The binder covers a surface of the target, a DinB family protein from Actinomycetes, where aromatic side chains lie between loops carrying charged residues.

Target sequence: MTDAAIPSSPSPQGRTRPDWSGDERSQLAQLLDYNRATVRLKTGGLSDADARRRLTPSPLTSIAGLVAHLVWVERYWIEDVLGGGRVEYPWTDEHPDGDWEQGDTRPLSELLAQYDAACATNREVVAGLDLEHIPRPDSPQPISVRATLLHMIEETARHVGHIDILRELTDGVTGE

Starting binder, a 64-residue minibinder: MSLSRLSGASRRLRLLQAYNRFYDDFKEAAREAGEPFSPEEFERAFGRAYFPDGDYDFDLFFFF

Predicted structure:
């Protein structure tokens, strides 16, 4: 048997760990999915009231606000930039942070469902594209599919770190 | 509306979205006129439209 890759295995609480010896596409997709799954894990069992708490001086930062923001991060970087979709965003002159504000106006369960739906759509978009593809190759600031996936991993993980801290401040739940 | 005066985490996403829409429109206008796309002219036009105070400072990676 010539299995050169360690299969991915479940992590605590049902997340699938990346295969550290898989090909580049698999590692990028699996690490992004690991961080996406952590959003769901770290928001589990929260009431809307707790998810909306302001626990730092930043006026819009809440767990619910972070989930709402991540919906639109997914839709911008993958559905719009990579997929060419025409996305209608919630920000306006009157509501320049309209995405964050959805954390205060929508149930957490709906925000999480929107996040899962955006992630599912975006897996299909990425599966149809080569990593070296550049949607706007003549742009003065071009970006490849590969670079977009690296950014998505970074931004999702950073916001999961914010959620980790806010969750612990809310009810003492810890862990990665 | 001036995107250069927006604050908060979504300001960068709004600016990035505007940049890509402006790129698409500018490139289509060049194609319809039978002209090649000029990155330099695109950047100047974007700066005039979205940074009218002359403080143009746009970088795709300034989110980091």
């Amino acid at each position: 048997m010539t299995d050169a890759a360690i299969p991915s295995s479940p992590s605590p609480q049902g997340r699938t760990r990346p295969d550290w010896s898989g090909d580049e596409r698999s590692q990028l997709a699996q690490l992004l999915d690991y961080n996406r799954a952590t959003v769901r894990l770290k928001t589990g069992g929260l009431s809307d009231a707790d998810a909306r708490r302001r626990l730092t001086p930043s006026p819009l930062t809440s767990i619910a606000g972070l989930v709402a923001h991540l919906v639109w991060v997914e839709r911008y970087w993958i559905e719009d930039v990579l997929g060419g979709g025409r996305v209608e965003y919630p920000w306006t002159d009157e509501h320049p942070d309209g995405d964050w504000e959805q954390g205060d106006t929508r149930p957490l369960s709906e925000l999480l469902a929107q996040y899962d739906a955006a992630c599912a759509t975006n897996r299909e978009v990425v599966a149809g594209l080569d990593l070296e593809h550049i949607p706007r190759p003549d742009s003065p600031q071009p970006i490849s599919v590969r670079a977009t996936l690296l950014h998505m991993i970074e931004e999702t993980a950073r916001h999961v770190g914010h959620i980790d801290i806010l969750r612990e401040l809310t009810d003492g739940v810890t862990g990665e | 509306m001036s995107l250069s005066r927006l604050s908060g985490a979504s300001r960068r996403l709004r600016l990035l979205q505007a940049y890509n829409r402006f790129y698409d429109d500018f490139k289509e206008a060049a194609r319809e006129a039978g002209e090649p796309f000029s990155p330099e002219e695109f950047e100047r036009a974007f700066g005039r439209a979205y940074f009218p105070d002359g403080d143009y400072d746009f970088d795709l990676f300034f989110f980091f």

All structures here are predicted, and each outcome comes from comparing modelled interfaces, with nothing measured. Swaps are always in the binder, whose second helix supplies most of the starting interface. Each round begins from the best design so far and is judged against it.

Problem: What happens with valine in place of Leu13 and glutamate in place of Arg14, both in helix 2?

Solution: Computed binding goes down sharply. Leu13 rests against target Val73, Tyr76 and Trp91, while Arg14 lies on target Trp91 and Pro96 and pairs with target Asp93. The variant cannot be placed reliably, so shorter hydrophobic reach and reversed charge are only plausible causes.

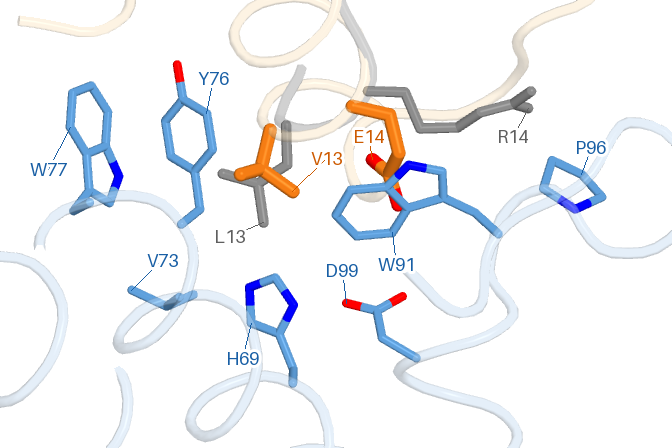
Valine in place of Leu13 and glutamate in place of Arg14, overlaid on the earlier pose, with old side chains gray, new ones orange and target residues, including Tyr76 and Trp91, blue. These views use one predicted model apiece and draw its polar contacts as dashes; only those that persist from model to model count as bonds in the text.

Problem: How does helix 2 fare with asparagine in place of Ser10, aspartate in place of Asn20, histidine in place of Arg21 and lysine in place of Tyr23?

Solution: Computed binding goes down. Lys23 forms a salt bridge with target Asp138, but the tyrosine's broad packing disappears. The binder shifts, and its Leu16 leaves target Tyr76 and Trp77 for target Pro140 and Gln141. New polar contacts apparently fail to repay the lost aromatic packing.

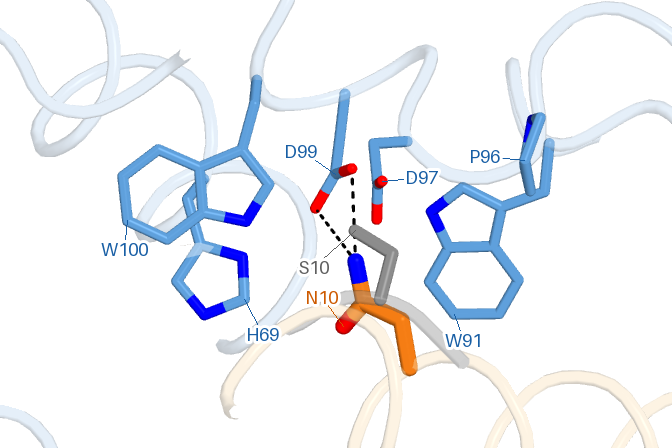
Asparagine in place of Ser10, near target Asp97 and Asp99.

Problem: What follows from serine in place of Asp24, in helix 2, and proline in place of Glu43, in helix 3?

Solution: Computed binding falls steeply, and no dependable pose emerges. Serine cannot reproduce Asp24's salt bridge to target Arg136, and proline may distort the helix where Glu43 meets target Pro140. Either could be responsible.

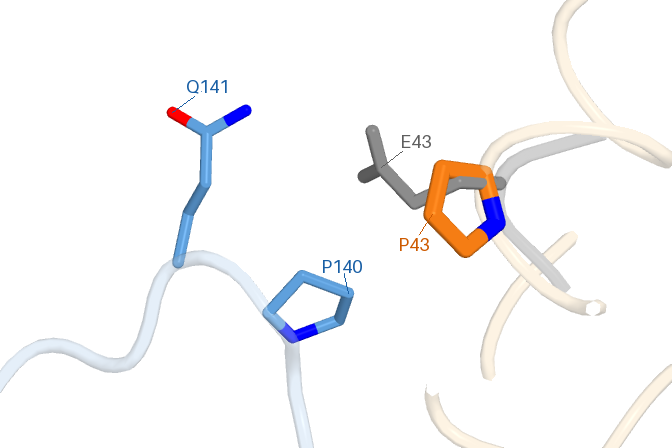
Proline in place of Glu43, overlaid on the earlier pose beside target Pro140 and Gln141.

Problem: In the binder's loops, what do glutamate in place of Ser7 and leucine in place of Phe37 do?

Solution: They take computed binding down. Glu7 reaches target Pro59 and Leu60, but Leu37 only grazes target Asp138, which the phenylalanine ring leans on. That loss may outweigh the gain.

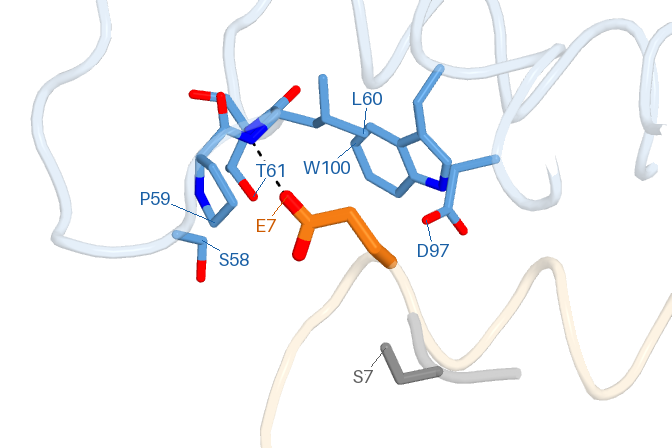
Glutamate in place of Ser7, near target Pro59 and Leu60, with the old binder overlaid on the new pose.

Problem: What about glutamine in place of Asn20, in helix 2, with tryptophan in place of Leu60, in helix 4?

Solution: Computed binding goes far down. Asn20 hydrogen-bonds to target Tyr76 and touches target Arg136, whereas binder Leu60 has no lasting partner. Both swaps add bulk, but the variant's placement is too uncertain to reveal a cause.

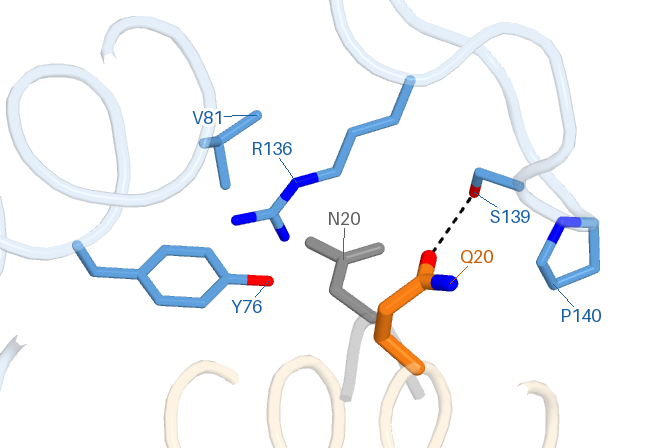
Glutamine in place of Asn20, near target Tyr76 and Arg136.

Problem: What comes of proline in place of Ala9, just before helix 2, and alanine in place of Gly47, in helix 3?

Solution: Computed binding goes up, and both swaps are kept. Ala9 only brushes target His69, but Pro9 nestles against target Leu60, Asp97 and Trp100, with a backbone hydrogen bond to that tryptophan. Its rigid ring probably suits this partly hydrophobic spot. Ala47 stays off the target, though it might steady its helix.

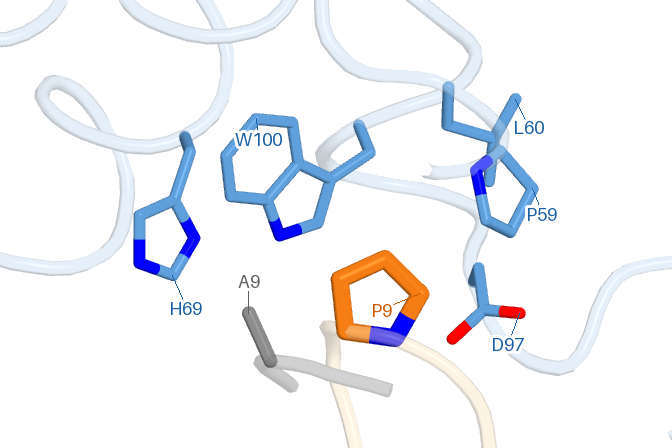
Proline in place of Ala9, near target Leu60, Asp97 and Trp100.

Problem: How do methionine in place of Leu16 and alanine in place of Gln17, in helix 2, combine with proline in place of Phe58 and leucine in place of Phe61, in helix 4?

Solution: Computed binding rises, making this the best design so far. Met16 still lies on target Tyr76 and Trp77, and Ala17 meets target Tyr76, Tyr89 and Trp91 with less bulk than glutamine. Positions 58 and 61 lose contact, while binder Asp25 gains a salt bridge to target Arg86. A small residue at 17 may seat the helix better, but no swap is isolated.

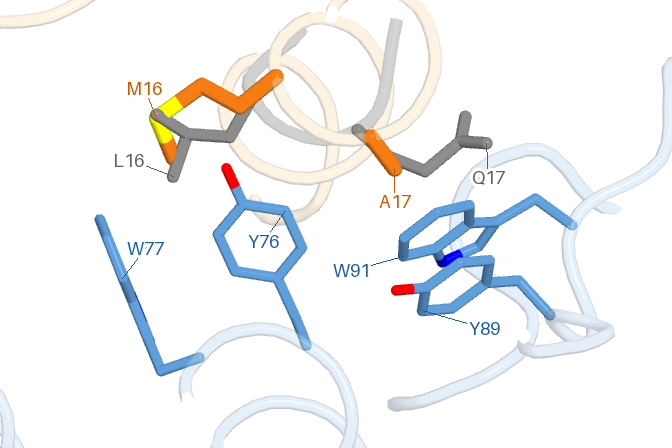
Alanine in place of Gln17 and methionine in place of Leu16, near target Tyr76, Trp77, Tyr89 and Trp91.

Problem: What results from alanine in place of Glu28, in helix 2, and lysine in place of Leu60, in helix 4?

Solution: Computed binding holds about level, and neither swap is kept. Neither position steadily engages the target before or after, which probably explains the indifference.

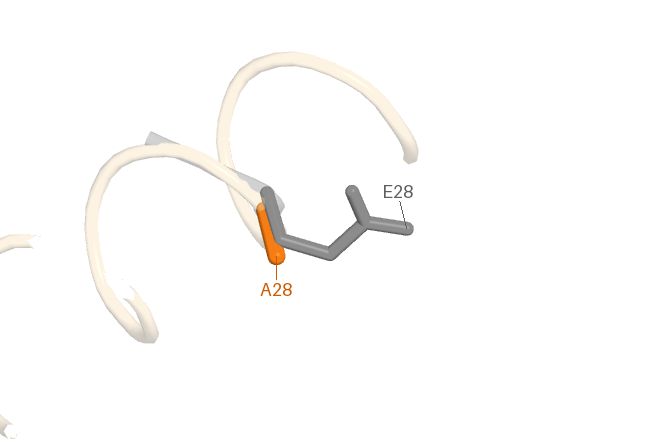
Alanine in place of Glu28, with no target residue close enough to draw.

Problem: What does phenylalanine do in place of Leu13, Leu15 and Asn20 in helix 2 and Pro58 in helix 4?

Solution: Computed binding drops a long way. Yet Phe13 adds contact with target His69, Trp72 and Val73, while Phe15 and Phe58 find no steady partner. Phe20 trades a hydrogen bond to target Asp80 for packing against target Val81 and Ile143. Binder Leu6, Ser10 and Phe62 lose contacts, so the rings may disturb the overall fit.

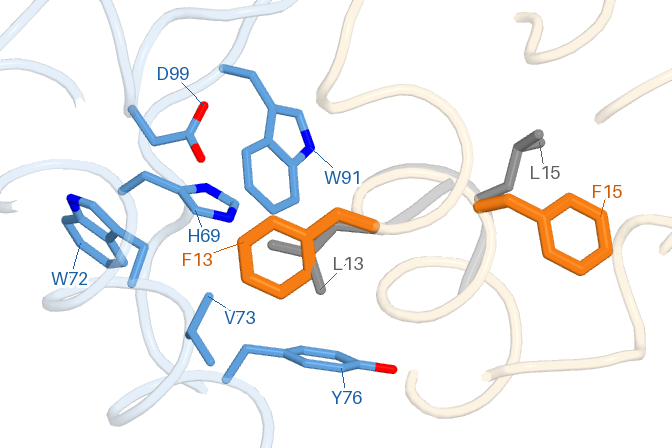
Phenylalanine in place of Leu13 and Leu15, with target Trp72, Tyr76 and Trp91.

Problem: Where does tyrosine in place of Phe26, in helix 2, lead when joined by lysine in place of Leu60?

Solution: Computed binding is essentially unchanged, so the best design so far stands. Both positions remain off the interface. As in the earlier round with Lys60, binder Glu43 gains a hydrogen bond to target Gln141 without evident benefit.

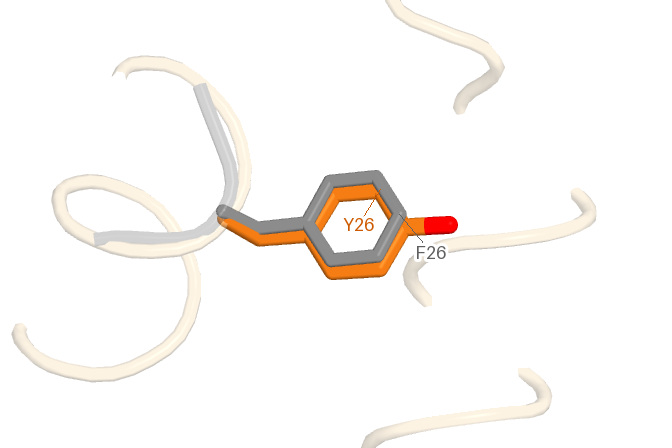
Tyrosine in place of Phe26, with no target residue near enough to show.

Problem: What is the effect of alanine in place of Arg11, in helix 2, and aspartate in place of Phe63, in the tail?

Solution: Computed binding goes up, and both swaps carry forward. Position 11 merely skims target Asp97 either way, and position 63 has no stable contact. The contacts do not explain this gain.

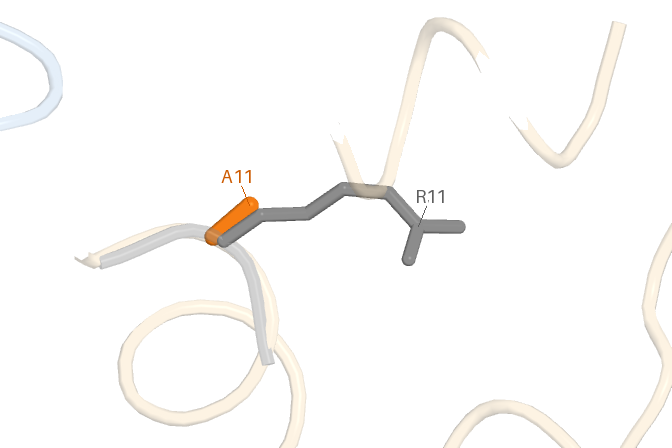
Alanine in place of Arg11, with no target residue in drawing range.

Problem: How does helix 2 respond to glutamine in place of Asn20 and leucine in place of Tyr23?

Solution: Computed binding goes down heavily. Gln20 still touches target Arg136. Tyr23 spans target Arg136, Asp138 and Ser139 and hydrogen-bonds to the aspartate, whereas Leu23 reaches only the serine. Losing the ring and hydroxyl is a likely cost, though Gln20 also features in an earlier steep fall.

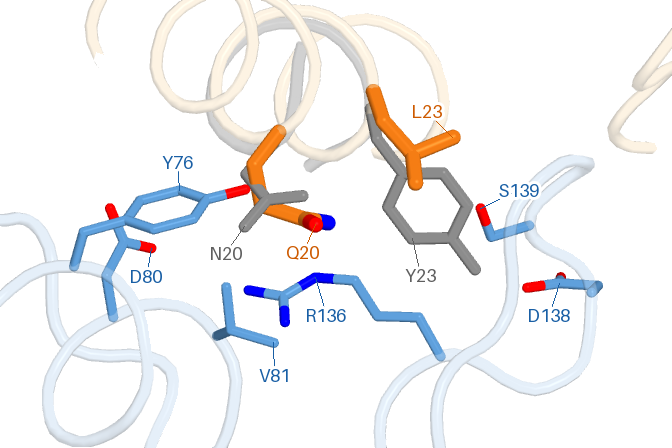
Glutamine in place of Asn20 and leucine in place of Tyr23, near target Arg136, Asp138 and Ser139.

Problem: Further along helix 2, what do asparagine in place of Asp25 and glutamate in place of Lys27 bring?

Solution: Computed binding hardly moves, and the swaps are set aside. At 25, a hydrogen bond replaces the salt bridge to target Arg86, and at 27 the bridge to target Asp138 vanishes. These charge pairs seem to contribute little, perhaps because water competes for them.

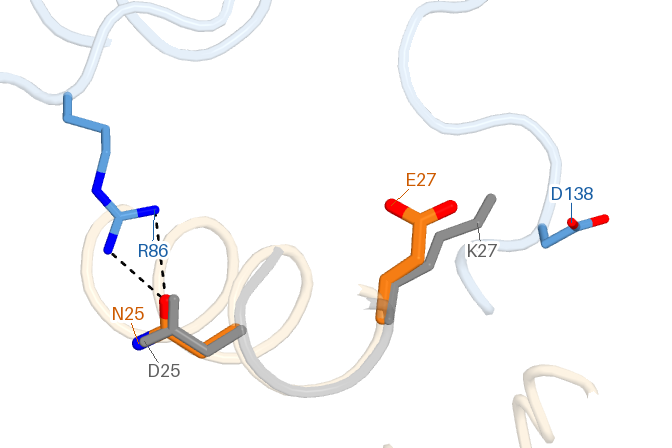
Asparagine in place of Asp25 and glutamate in place of Lys27, with target Arg86 and Asp138.

Problem: And what of glutamate in place of Asp25 with arginine in place of Lys27?

Solution: Computed binding again stays about the same, and nothing is adopted. The longer side chains preserve their charges and their salt bridges to target Arg86 and Asp138.

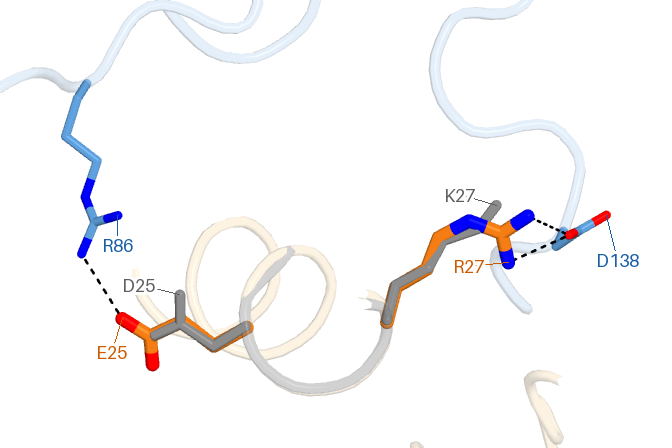
Arginine in place of Lys27 and glutamate in place of Asp25, with target Arg86 and Asp138.

Problem: What happens with valine in place of Ala17 and tyrosine in place of Phe26, plus, near the binder's end, alanine in place of Asp59 and serine in place of Asp63?

Solution: Computed binding declines. Of these, only position 17 touches the target, still at its Tyr76, Tyr89 and Trp91. Branched valine is bulkier and less suited to a helix than alanine, which may matter, though the other swaps could contribute.

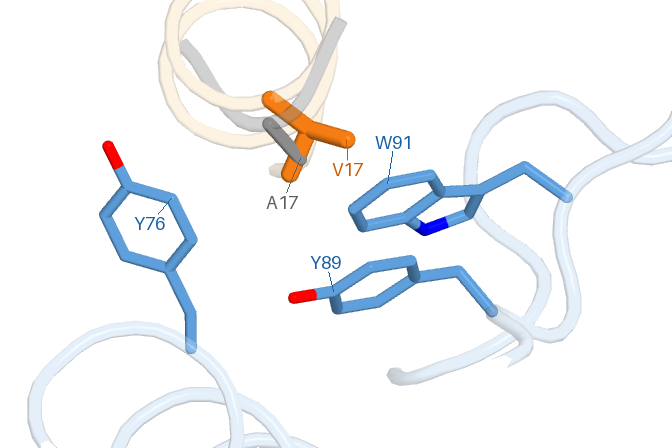
Valine in place of Ala17, near target Tyr76, Tyr89 and Trp91.

Problem: How do asparagine in place of Met16 and tyrosine in place of Ala17 fare in helix 2?

Solution: Computed binding goes down sharply. Both still meet the target's aromatic patch, but binder Ser10, Arg21 and Asp25 lose contacts with target Trp91, Val87 and Arg86, respectively. A polar amide may suit the patch poorly, and a large ring at 17 may displace the helix.

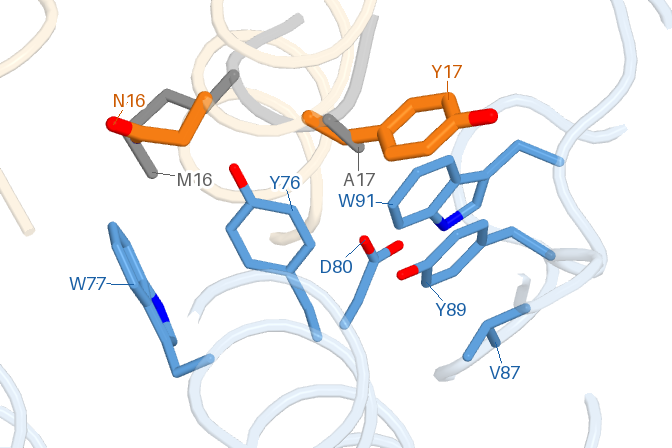
Tyrosine in place of Ala17 and asparagine in place of Met16, near target Tyr76, Trp77, Tyr89 and Trp91.

The best design overall carries Pro9, Ala11, Met16, Ala17, Ala47, Pro58, Leu61 and Asp63, and its computed binding is far above the start's.

Final sequence: MSLSRLSGPSARLRLMAAYNRFYDDFKEAAREAGEPFSPEEFERAFARAYFPDGDYDPDLLFDF

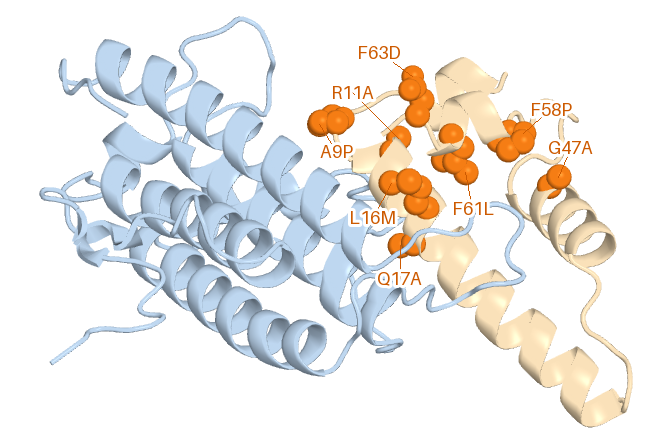
The final complex, with the target pale blue, the binder pale orange and side chains that differ from the start as orange spheres.

The predictions favor a helix laid across target Tyr76 and Trp91, though swaps always come in groups, so each preference is an inference. On the binder, they favor proline at 9 against target Trp100, leucine at 13, arginine at 14, a flexible hydrophobic residue at 16 and a small one at 17. Facing the target loop from Arg136 to Pro140, they favor binder Asn20, aromatic Tyr23 and Phe37, and acidic Asp24. Binder positions 25 to 28 and 60 appear tolerant. The models disfavor extra bulk at 17 or 20, a polar residue at 16, loss of the ring at 23, proline at 43 and crowding helix 2 with phenylalanines.